# Refining a minibinder against FAD synthetase

Our target was FAD synthetase from Cuniculiplasma.

Target sequence: MTKVMATGVFDILHLGHINYLNQSKALGQDLVVVVATDLNAQKSGKKLVFSESARREMVSNLKMVDEAIVGNHGDIFKTVELLKPDIITLGFDQKFDEKQIEEECAKRNIKVRVVRCKKFDSTDPVGTRMIKRKIVEMEGIRA

Starting binder sequence: QRFNYTEEQLRNFFSFARAYLENYADIDEYSEEELRESFEEQAKSYGIVAEPGMFEDFLEFLKQ

Computed backbone of the complex, before any changes:
């Protein structure tokens, strides 16, 4: 059984998230999603709408998601050791280098394939920042 | 010979640490304290023992 690991903040869910997770699920039979902690996701003064427990629970209820856990993006290699995925999927805009992650895992005797998912374009907002901006515009709220 | 790591080892680590930060925000949005905390966390994850002066080299790397 091929296990796929996906990662993200998954604050306000949108079709970009759904498409990323559908692409991830299509690569295997077991999709485990690692949701960022509040601590890691709120650095640089960023504010989240939902707590890590809420984000995990909402993601765990998506049809393509077999398991969701709150993780620590800061230790991707420890997470890989614990979950033992066959494939790690990166969102199209995640800044990690696929080859570098595979090579660092190999140094730790972990064989994993890293796949970057394709961008999903839509007339609907496909990003948390886009959603927040649209809400502000619709309500006439000043930042 | 400033550190117990080669220039290539440090460059690879710095690139990884920058990518991690950039997943959440633009580099210029972080305070120096937030950068240092992230640097130290990522060093542990990557398997680098942080040494005096290494963070300052990372800050220079981020300007590139």
């Amino acid at each position: 059984m091929t296990k796929v690991m996906a990662t993200g903040v998954f604050d306000i869910l949108h079709l970009g998230h759904i498409n990323y997770l559908n692409q991830s699920k299509a690569l295997g039979q077991d999709l485990v999603v690692v949701v960022a902690t509040d601590l890691n996701a709120q650095k640089s003064g960023k504010k989240l709408v939902f707590s890590e427990s809420a984000r995990r629970e909402m993601v765990s209820n998506l049809k393509m998601v077999d398991e969701a856990i709150v993780g620590n993006h800061g230790d991707i290699f420890k997470t890989v050791e614990l979950l033992k995925p066959d494939i790690i999927t990166l969102g199209f805009d995640q800044k990690f280098d696929e080859k570098q992650i595979e090579e660092e895992c190999a140094k730790r005797n972990i064989k994993v394939r890293v796949v970057r998912c394709k961008k999903f374009d839509s007339t609907d907002p496909v990003g948390t920042r886009m959603i927040k901006r649209k809400i502000v515009e619709m309500e006439g709220i000043r930042a | 010979q400033r550190f117990n790591y080669t220039e290539e080892q440090l460059r690879n680590f710095f690139s990884f640490a920058r990518a991690y930060l950039e997943n959440y925000a633009d580099i210029d949005e972080y305070s120096e304290e937030e950068l240092r905390e992230s640097f130290e966390e990522q060093a542990k994850s990557y398997g680098i023992v942080a040494e005096p002066g290494m963070f300052e080299d990372f800050l220079e790397f981020l300007k590139q």

Every structure here was modelled, and every effect on binding is a computed estimate, untested by experiment.

## Trial 1: N23→G

We assessed N23→G, in the binder's first helix, and the predicted verdict was strongly detrimental. The asparagine had rested against target Q94 and K95 and hydrogen-bonded to the K95 backbone. With glycine, the binder could not be placed reliably. Losing that side chain, loosening the helix, or both may have been responsible. The starting design remained the current lead.

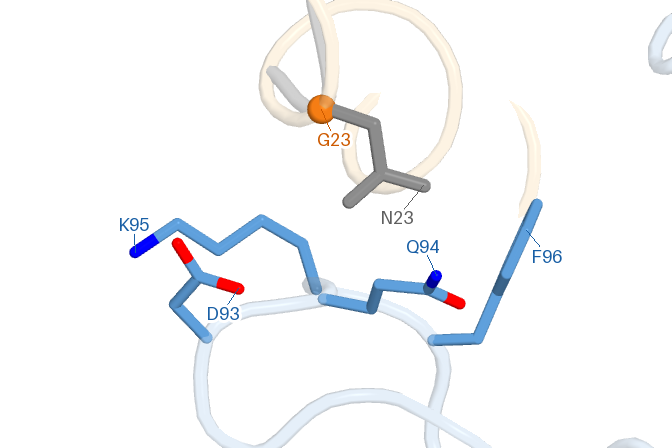
N23→G laid onto the earlier pose, with the old side chain in gray, the new residue in orange and target D93, Q94, K95 and F96 in blue. These views use one predicted model apiece and draw its polar contacts as dashes; a bond that most other predictions lack is treated as absent in the text.

## Trial 2: N12→D and A25→E

The variant with N12→D and A25→E was predicted to bind far more weakly than the current lead. In the first helix, binder N12 had hydrogen-bonded through its backbone to target Q100, while loop residue A25 grazed target S44 and K46. No dependable pose emerged, so we could not tell which new negative charge mattered. Neither swap was kept.

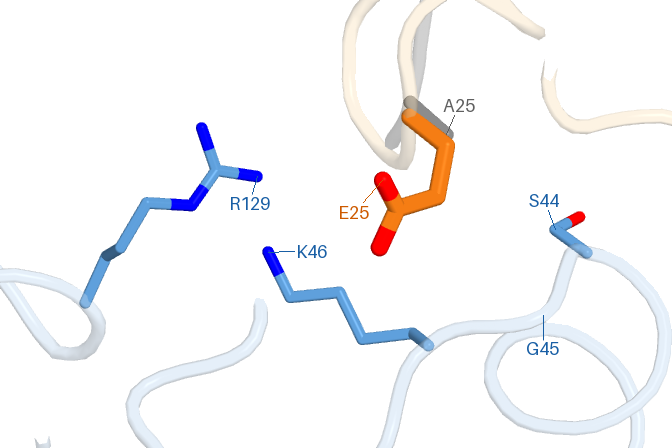
A25→E beside target S44, G45, K46 and R129.

## Trial 3: F16→T and Y24→L

F16→T with Y24→L gave a much worse predicted binder. Consider what these first-helix rings had been doing. F16 lay against hydrophobic target residues I76, F77, F96 and I101. Y24 met target V9, N40, A41 and H73, hydrogen-bonding to the last. The smaller replacements probably covered those surfaces poorly, although the variant's placement was too uncertain to confirm it. Both rings stayed.

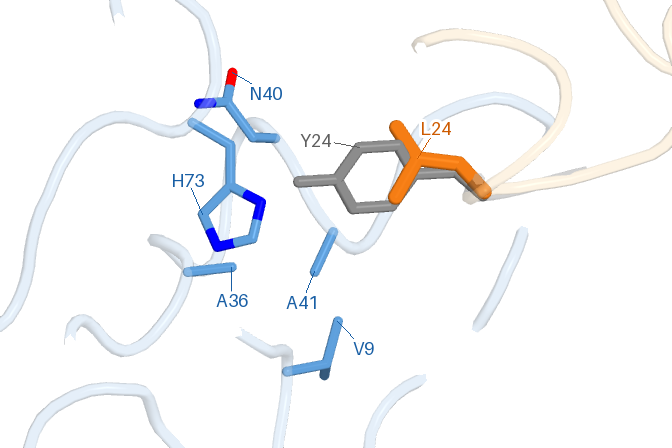
Y24→L superimposed on the earlier pose, with target V9, A36, N40, A41 and H73.

## Trial 4: E22→Q and S38→K

E22→Q with S38→K appeared to impair modelled binding severely, and the pair was dropped. On the binder's first helix, E22 had leaned on target K95; on the second, S38 brushed target K43. The variant found no convincing position. Removing an acid and adding a lysine, each beside a target lysine, may have made the charges less compatible.

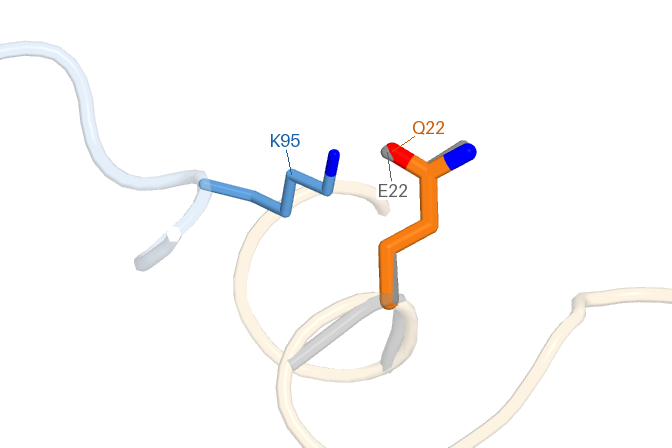
E22→Q overlaid on the earlier pose, next to target K95.

## Trial 5: S45→E

With S45→E against the current lead, the predicted advantage went to the lead by a wide margin. This second-helix serine had nestled against target D75 and hydrogen-bonded to it, while its backbone bonded to target R108. The variant had no trustworthy pose, but a longer, negative side chain could plausibly crowd and repel that aspartate. Serine stayed.

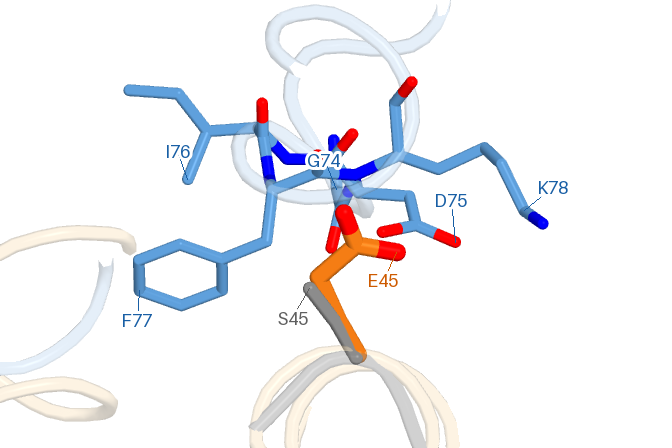
S45→E laid onto the earlier pose, with target G74, D75, I76, F77 and K78.

## Trial 6: N12→R

We assessed N12→R, and the computed verdict was beneficial. This first-helix position kept its backbone hydrogen bond to target Q100, and the arginine added a salt bridge to target E103. Its length and positive charge likely let it engage an acid that asparagine had left unused. This variant became the current lead.

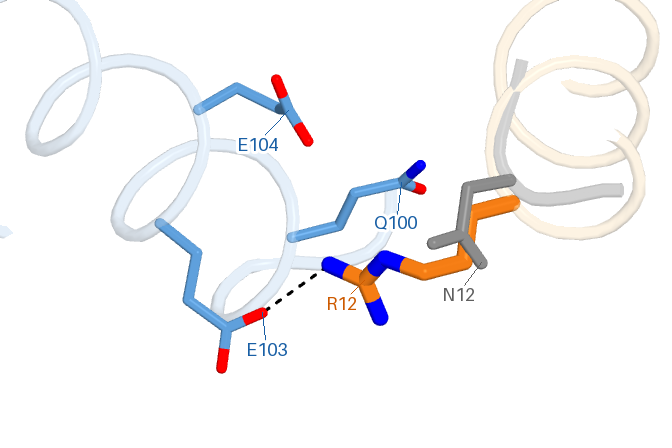
N12→R with target Q100, E103 and E104.

## Trial 7: Y46→L

The Y46→L variant was about level with the current lead in predicted binding. On the second helix, leucine still touched target E104 but gave up tyrosine's hydrogen bonds to Q100 and E104. Elsewhere, binder Y24 gained a hydrogen bond to target N40, and binder N23 lost its bond to target K95. Such shifts may have balanced out. The lead kept tyrosine.

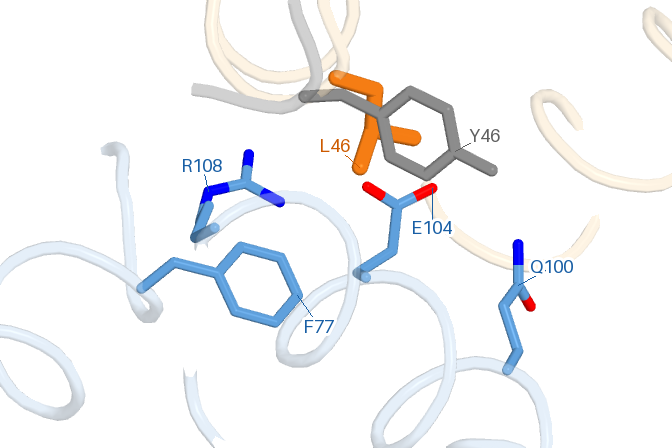
Y46→L among target F77, Q100, E104 and R108.

## Trial 8: G47→R

G47→R gave a better predicted binder. The loop glycine had only skimmed target R108. Arginine lay against that residue and formed a salt bridge with target E81. Those gains apparently outweighed two costs: neighbouring positive charges, and the loss of binder Y46's backbone hydrogen bond to target R108. The swap joined N12→R in the current lead.

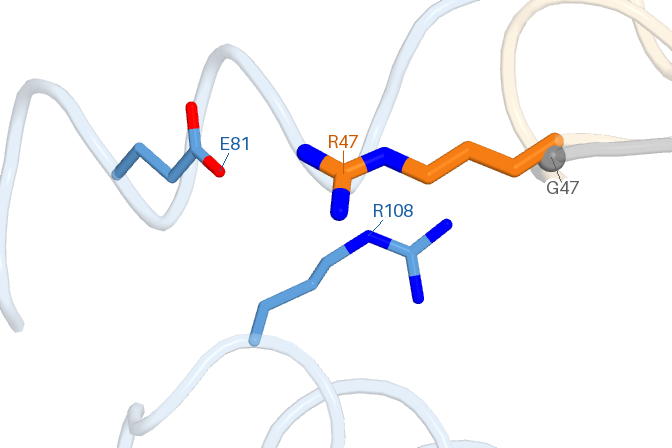
G47→R with target E81 and R108.

## Trial 9: Y24→F

Y24→F appeared to leave modelled binding essentially unchanged, and was not adopted. Phenylalanine preserved the first helix's contacts with target V9, N40 and A41, and its backbone gained a hydrogen bond to target K46. This suggested that the ring did most of the work here and the hydroxyl was dispensable.

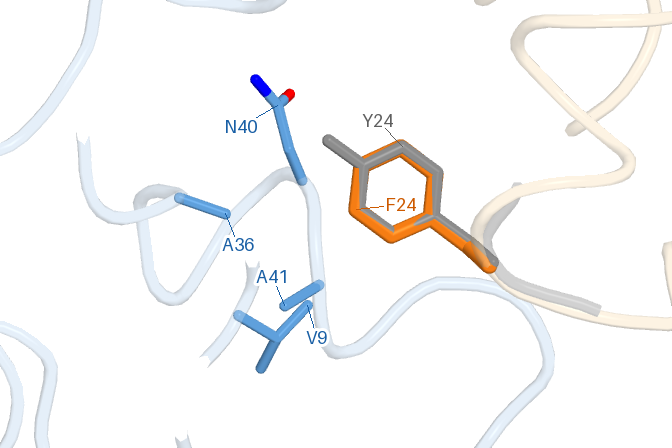
Y24→F beside target V9, A36, N40 and A41.

## Trial 10: E34→M and E41→M

With E34→M and E41→M against the current lead, the predicted advantage stayed with the lead. In the second helix, E34 had hydrogen-bonded to the backbone of target S44. E41 had made a salt bridge with target K43 and a hydrogen bond with H73. The methionines lost these links, M41 settling against target G74 instead. Nonpolar side chains probably suited this polar patch less well, though neither swap was isolated.

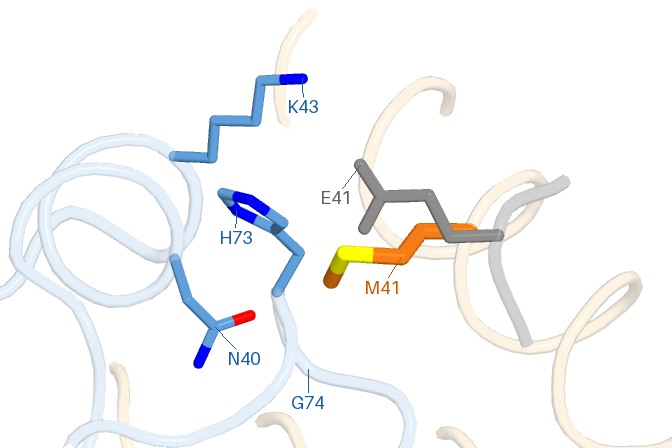
E41→M near target N40, K43, H73 and G74.

## Trial 11: Y20→F and Y24→W

We assessed Y20→F with Y24→W, both in the first helix, and the predicted verdict was strongly detrimental. F20 stayed against target G74 and F96 but lost tyrosine's hydrogen bond to target N40. W24 also left N40, keeping target V9 and A41 and spreading onto S44, K46 and H73. Tryptophan's bulk may have fitted poorly, but the contacts did not explain so large a drop. The pair was discarded.

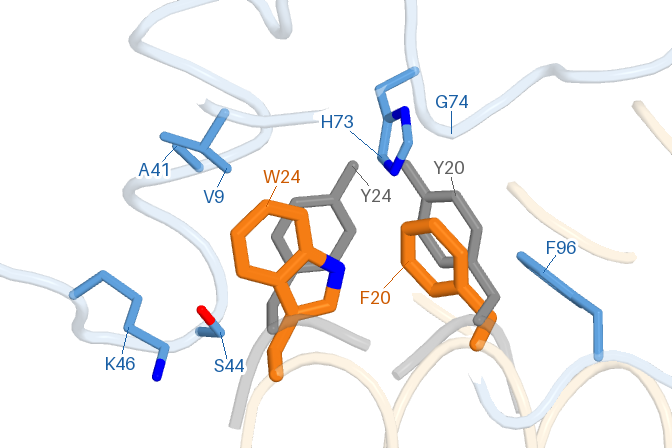
Y24→W and Y20→F with target V9, A41, S44, K46, H73, G74 and F96.

## Trial 12: E34→K

The E34→K variant was predicted to be far weaker than the current lead. Lysine lost the hydrogen bond to target S44 and found no lasting partner. Farther away, binder Y24 slipped off target V9 and A41 and onto F96. A positive charge may have been unwelcome near target K43 and K46, disturbing the fit beyond the second helix. Glutamate stayed.

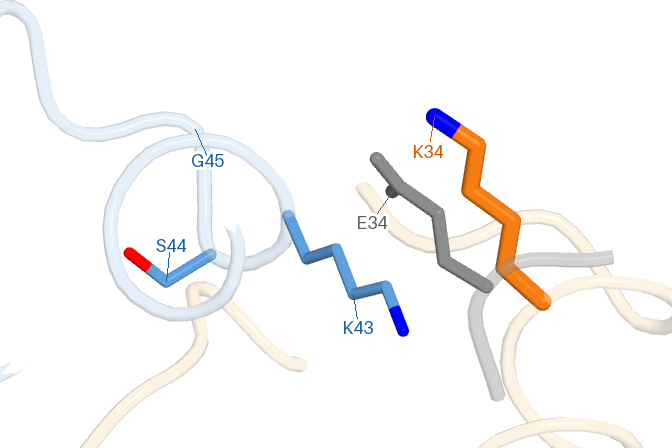
E34→K near target K43, S44 and G45.

## Trial 13: E29→D

E29→D brought no real change in predicted binding. The shorter loop acid lost its salt bridge to target K46 and merely brushed S44, while the backbone of binder Y24 picked up a hydrogen bond to that lysine. Either the bridge contributed little or the new bond compensated. The lead retained E29.

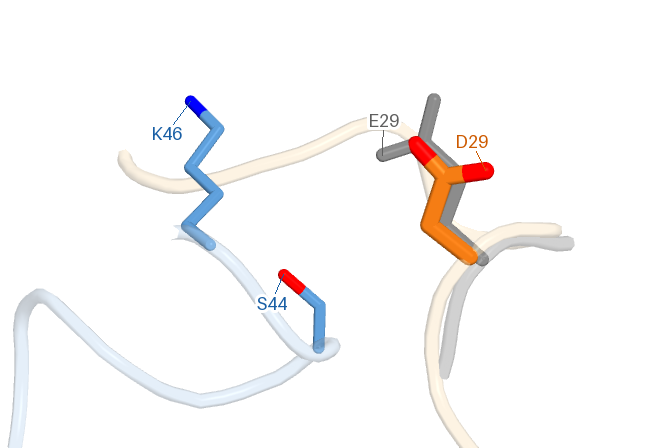
E29→D beside target S44 and K46.

## Trial 14: A25→M

A25→M appeared to impair modelled binding. The loop alanine had scarcely reached target S44 and K46, whereas methionine pressed against S44, and binder N23 gained contact with target F96. These added contacts did not explain the decline; perhaps the loop accommodated a small residue more easily. Alanine stayed.

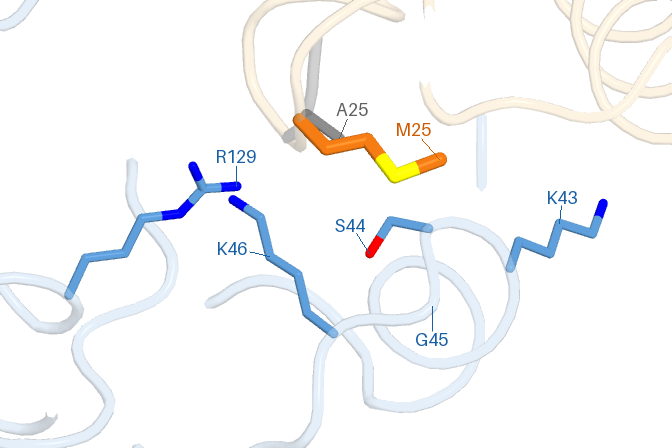
A25→M with target K43, S44, G45, K46 and R129.

## Trial 15: R12→D and Y46→H

With R12→D and Y46→H against the current lead, the lead held the predicted advantage. D12 kept the backbone bond to target Q100 but lost the salt bridge to E103. H46 touched target E104 without tyrosine's hydrogen bonds, and binder R47 let go of target E81 and R108. An acid facing this acidic stretch was a plausible liability, but either swap could have contributed.

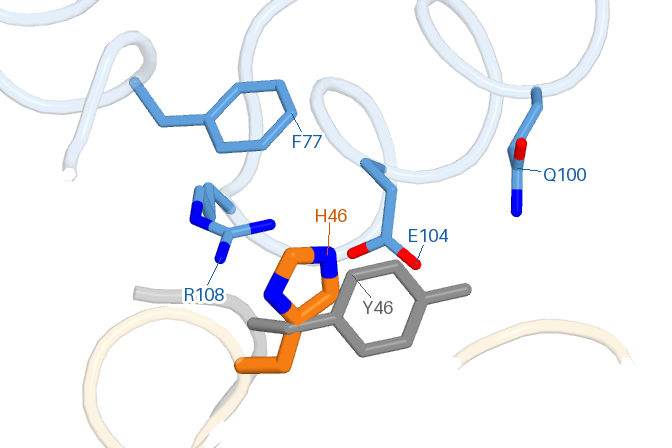
Y46→H among target F77, Q100, E104 and R108.

## Trial 16: E34→D

We assessed E34→D, and the computed effect was inconsequential. Aspartate lost the hydrogen bond to target S44 and only grazed K43. Recall that lysine had lost the same bond and fared far worse, and methionine had been part of a losing pair. Negative charge therefore seemed more important here than the bond itself. The lead was unchanged.

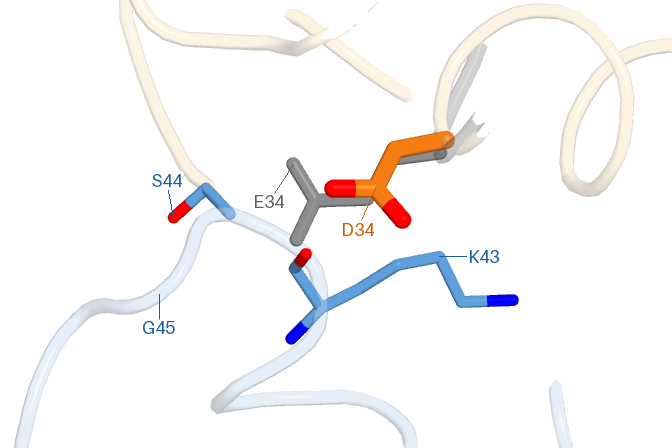
E34→D near target K43, S44 and G45.

## Trial 17: Y20→F and S38→T

The variant with Y20→F and S38→T was predicted to bind more strongly than the current lead. F20 again kept target G74 and F96 while losing the bond to N40. On the second helix, T38 hydrogen-bonded to target K43, which serine had hardly reached, and binder Y24 gained contact with target A36. Threonine's branching may have oriented its hydroxyl better, but neither swap was tested alone. Both entered the current lead.

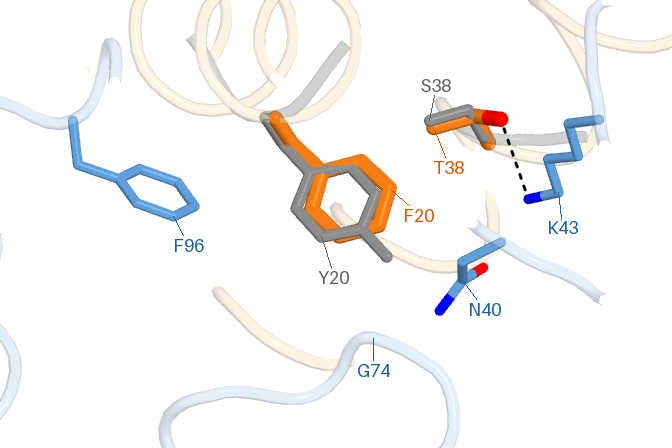
Y20→F and S38→T with target N40, K43, G74 and F96.

## Trial 18: E29→D and Y46→L

E29→D with Y46→L gave a worse predicted binder, although each had been neutral in an earlier lead. The loop's salt bridge to target K46 disappeared, as did tyrosine's hydrogen bonds to target Q100 and E104. Among other shifts, binder F16 left target I101 and binder N23 lost its bond to target K95. Individually tolerable losses may have added up, and the pair was dropped.

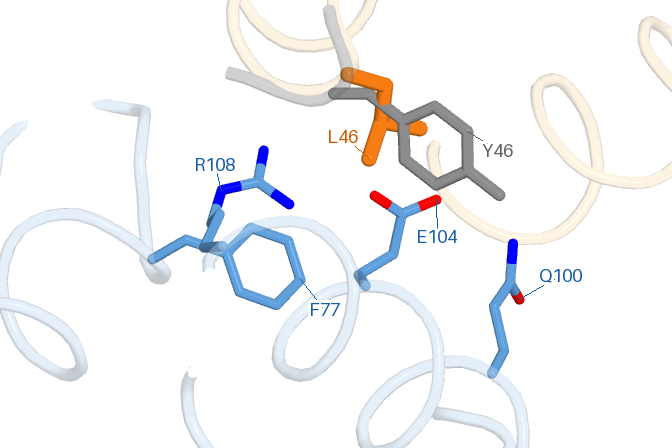
Y46→L beside target F77, Q100, E104 and R108.

## What this target wants from a binder

The best design carried N12→R, Y20→F, S38→T and G47→R, and its predicted binding was far better than the start's, with a confidently modelled interface.

Final binder sequence: QRFNYTEEQLRRFFSFARAFLENYADIDEYSEEELRETFEEQAKSYRIVAEPGMFEDFLEFLKQ

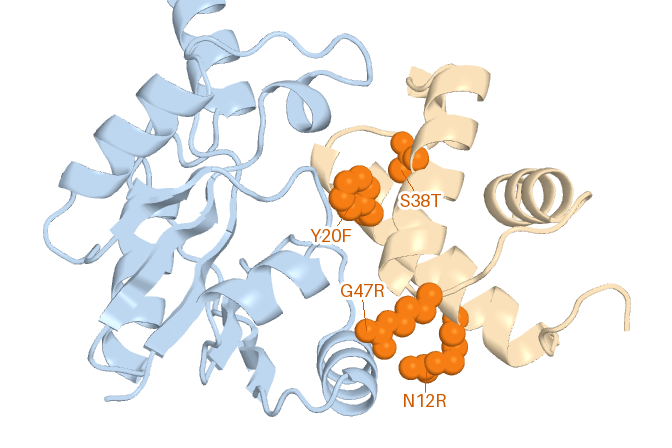
The final complex, with the target in pale blue, the binder in pale orange and side chains that differ from the start as orange spheres.

On the binder's first helix, the predictions favored aromatic rings: F16 against target I76, F77, F96 and I101, F20 against target G74 and F96, and tyrosine or phenylalanine at 24 against target V9 and A41. Binder N23 supplied a hydrogen bond to the backbone of target K95.

Around that core, they favored complementary polar groups. Arginine suited binder position 12, facing target E103, and also 47, although its salt bridge to target E81 was absent from the final model. The binder's acids at 29, 34 and 41 lay toward the target's K43 and K46 patch. Small hydroxyl side chains at binder 38 and 45 bonded to target K43 and D75, respectively.

Within the binder, the predictions argued against glycine at 23, methionine at 25, lysine at 34 and glutamate at 45. Less directly, paired swaps cautioned against aspartate at 12, threonine at 16, and leucine or tryptophan at 24. They also disfavored combining E29→D with Y46→L, however harmless each had looked alone.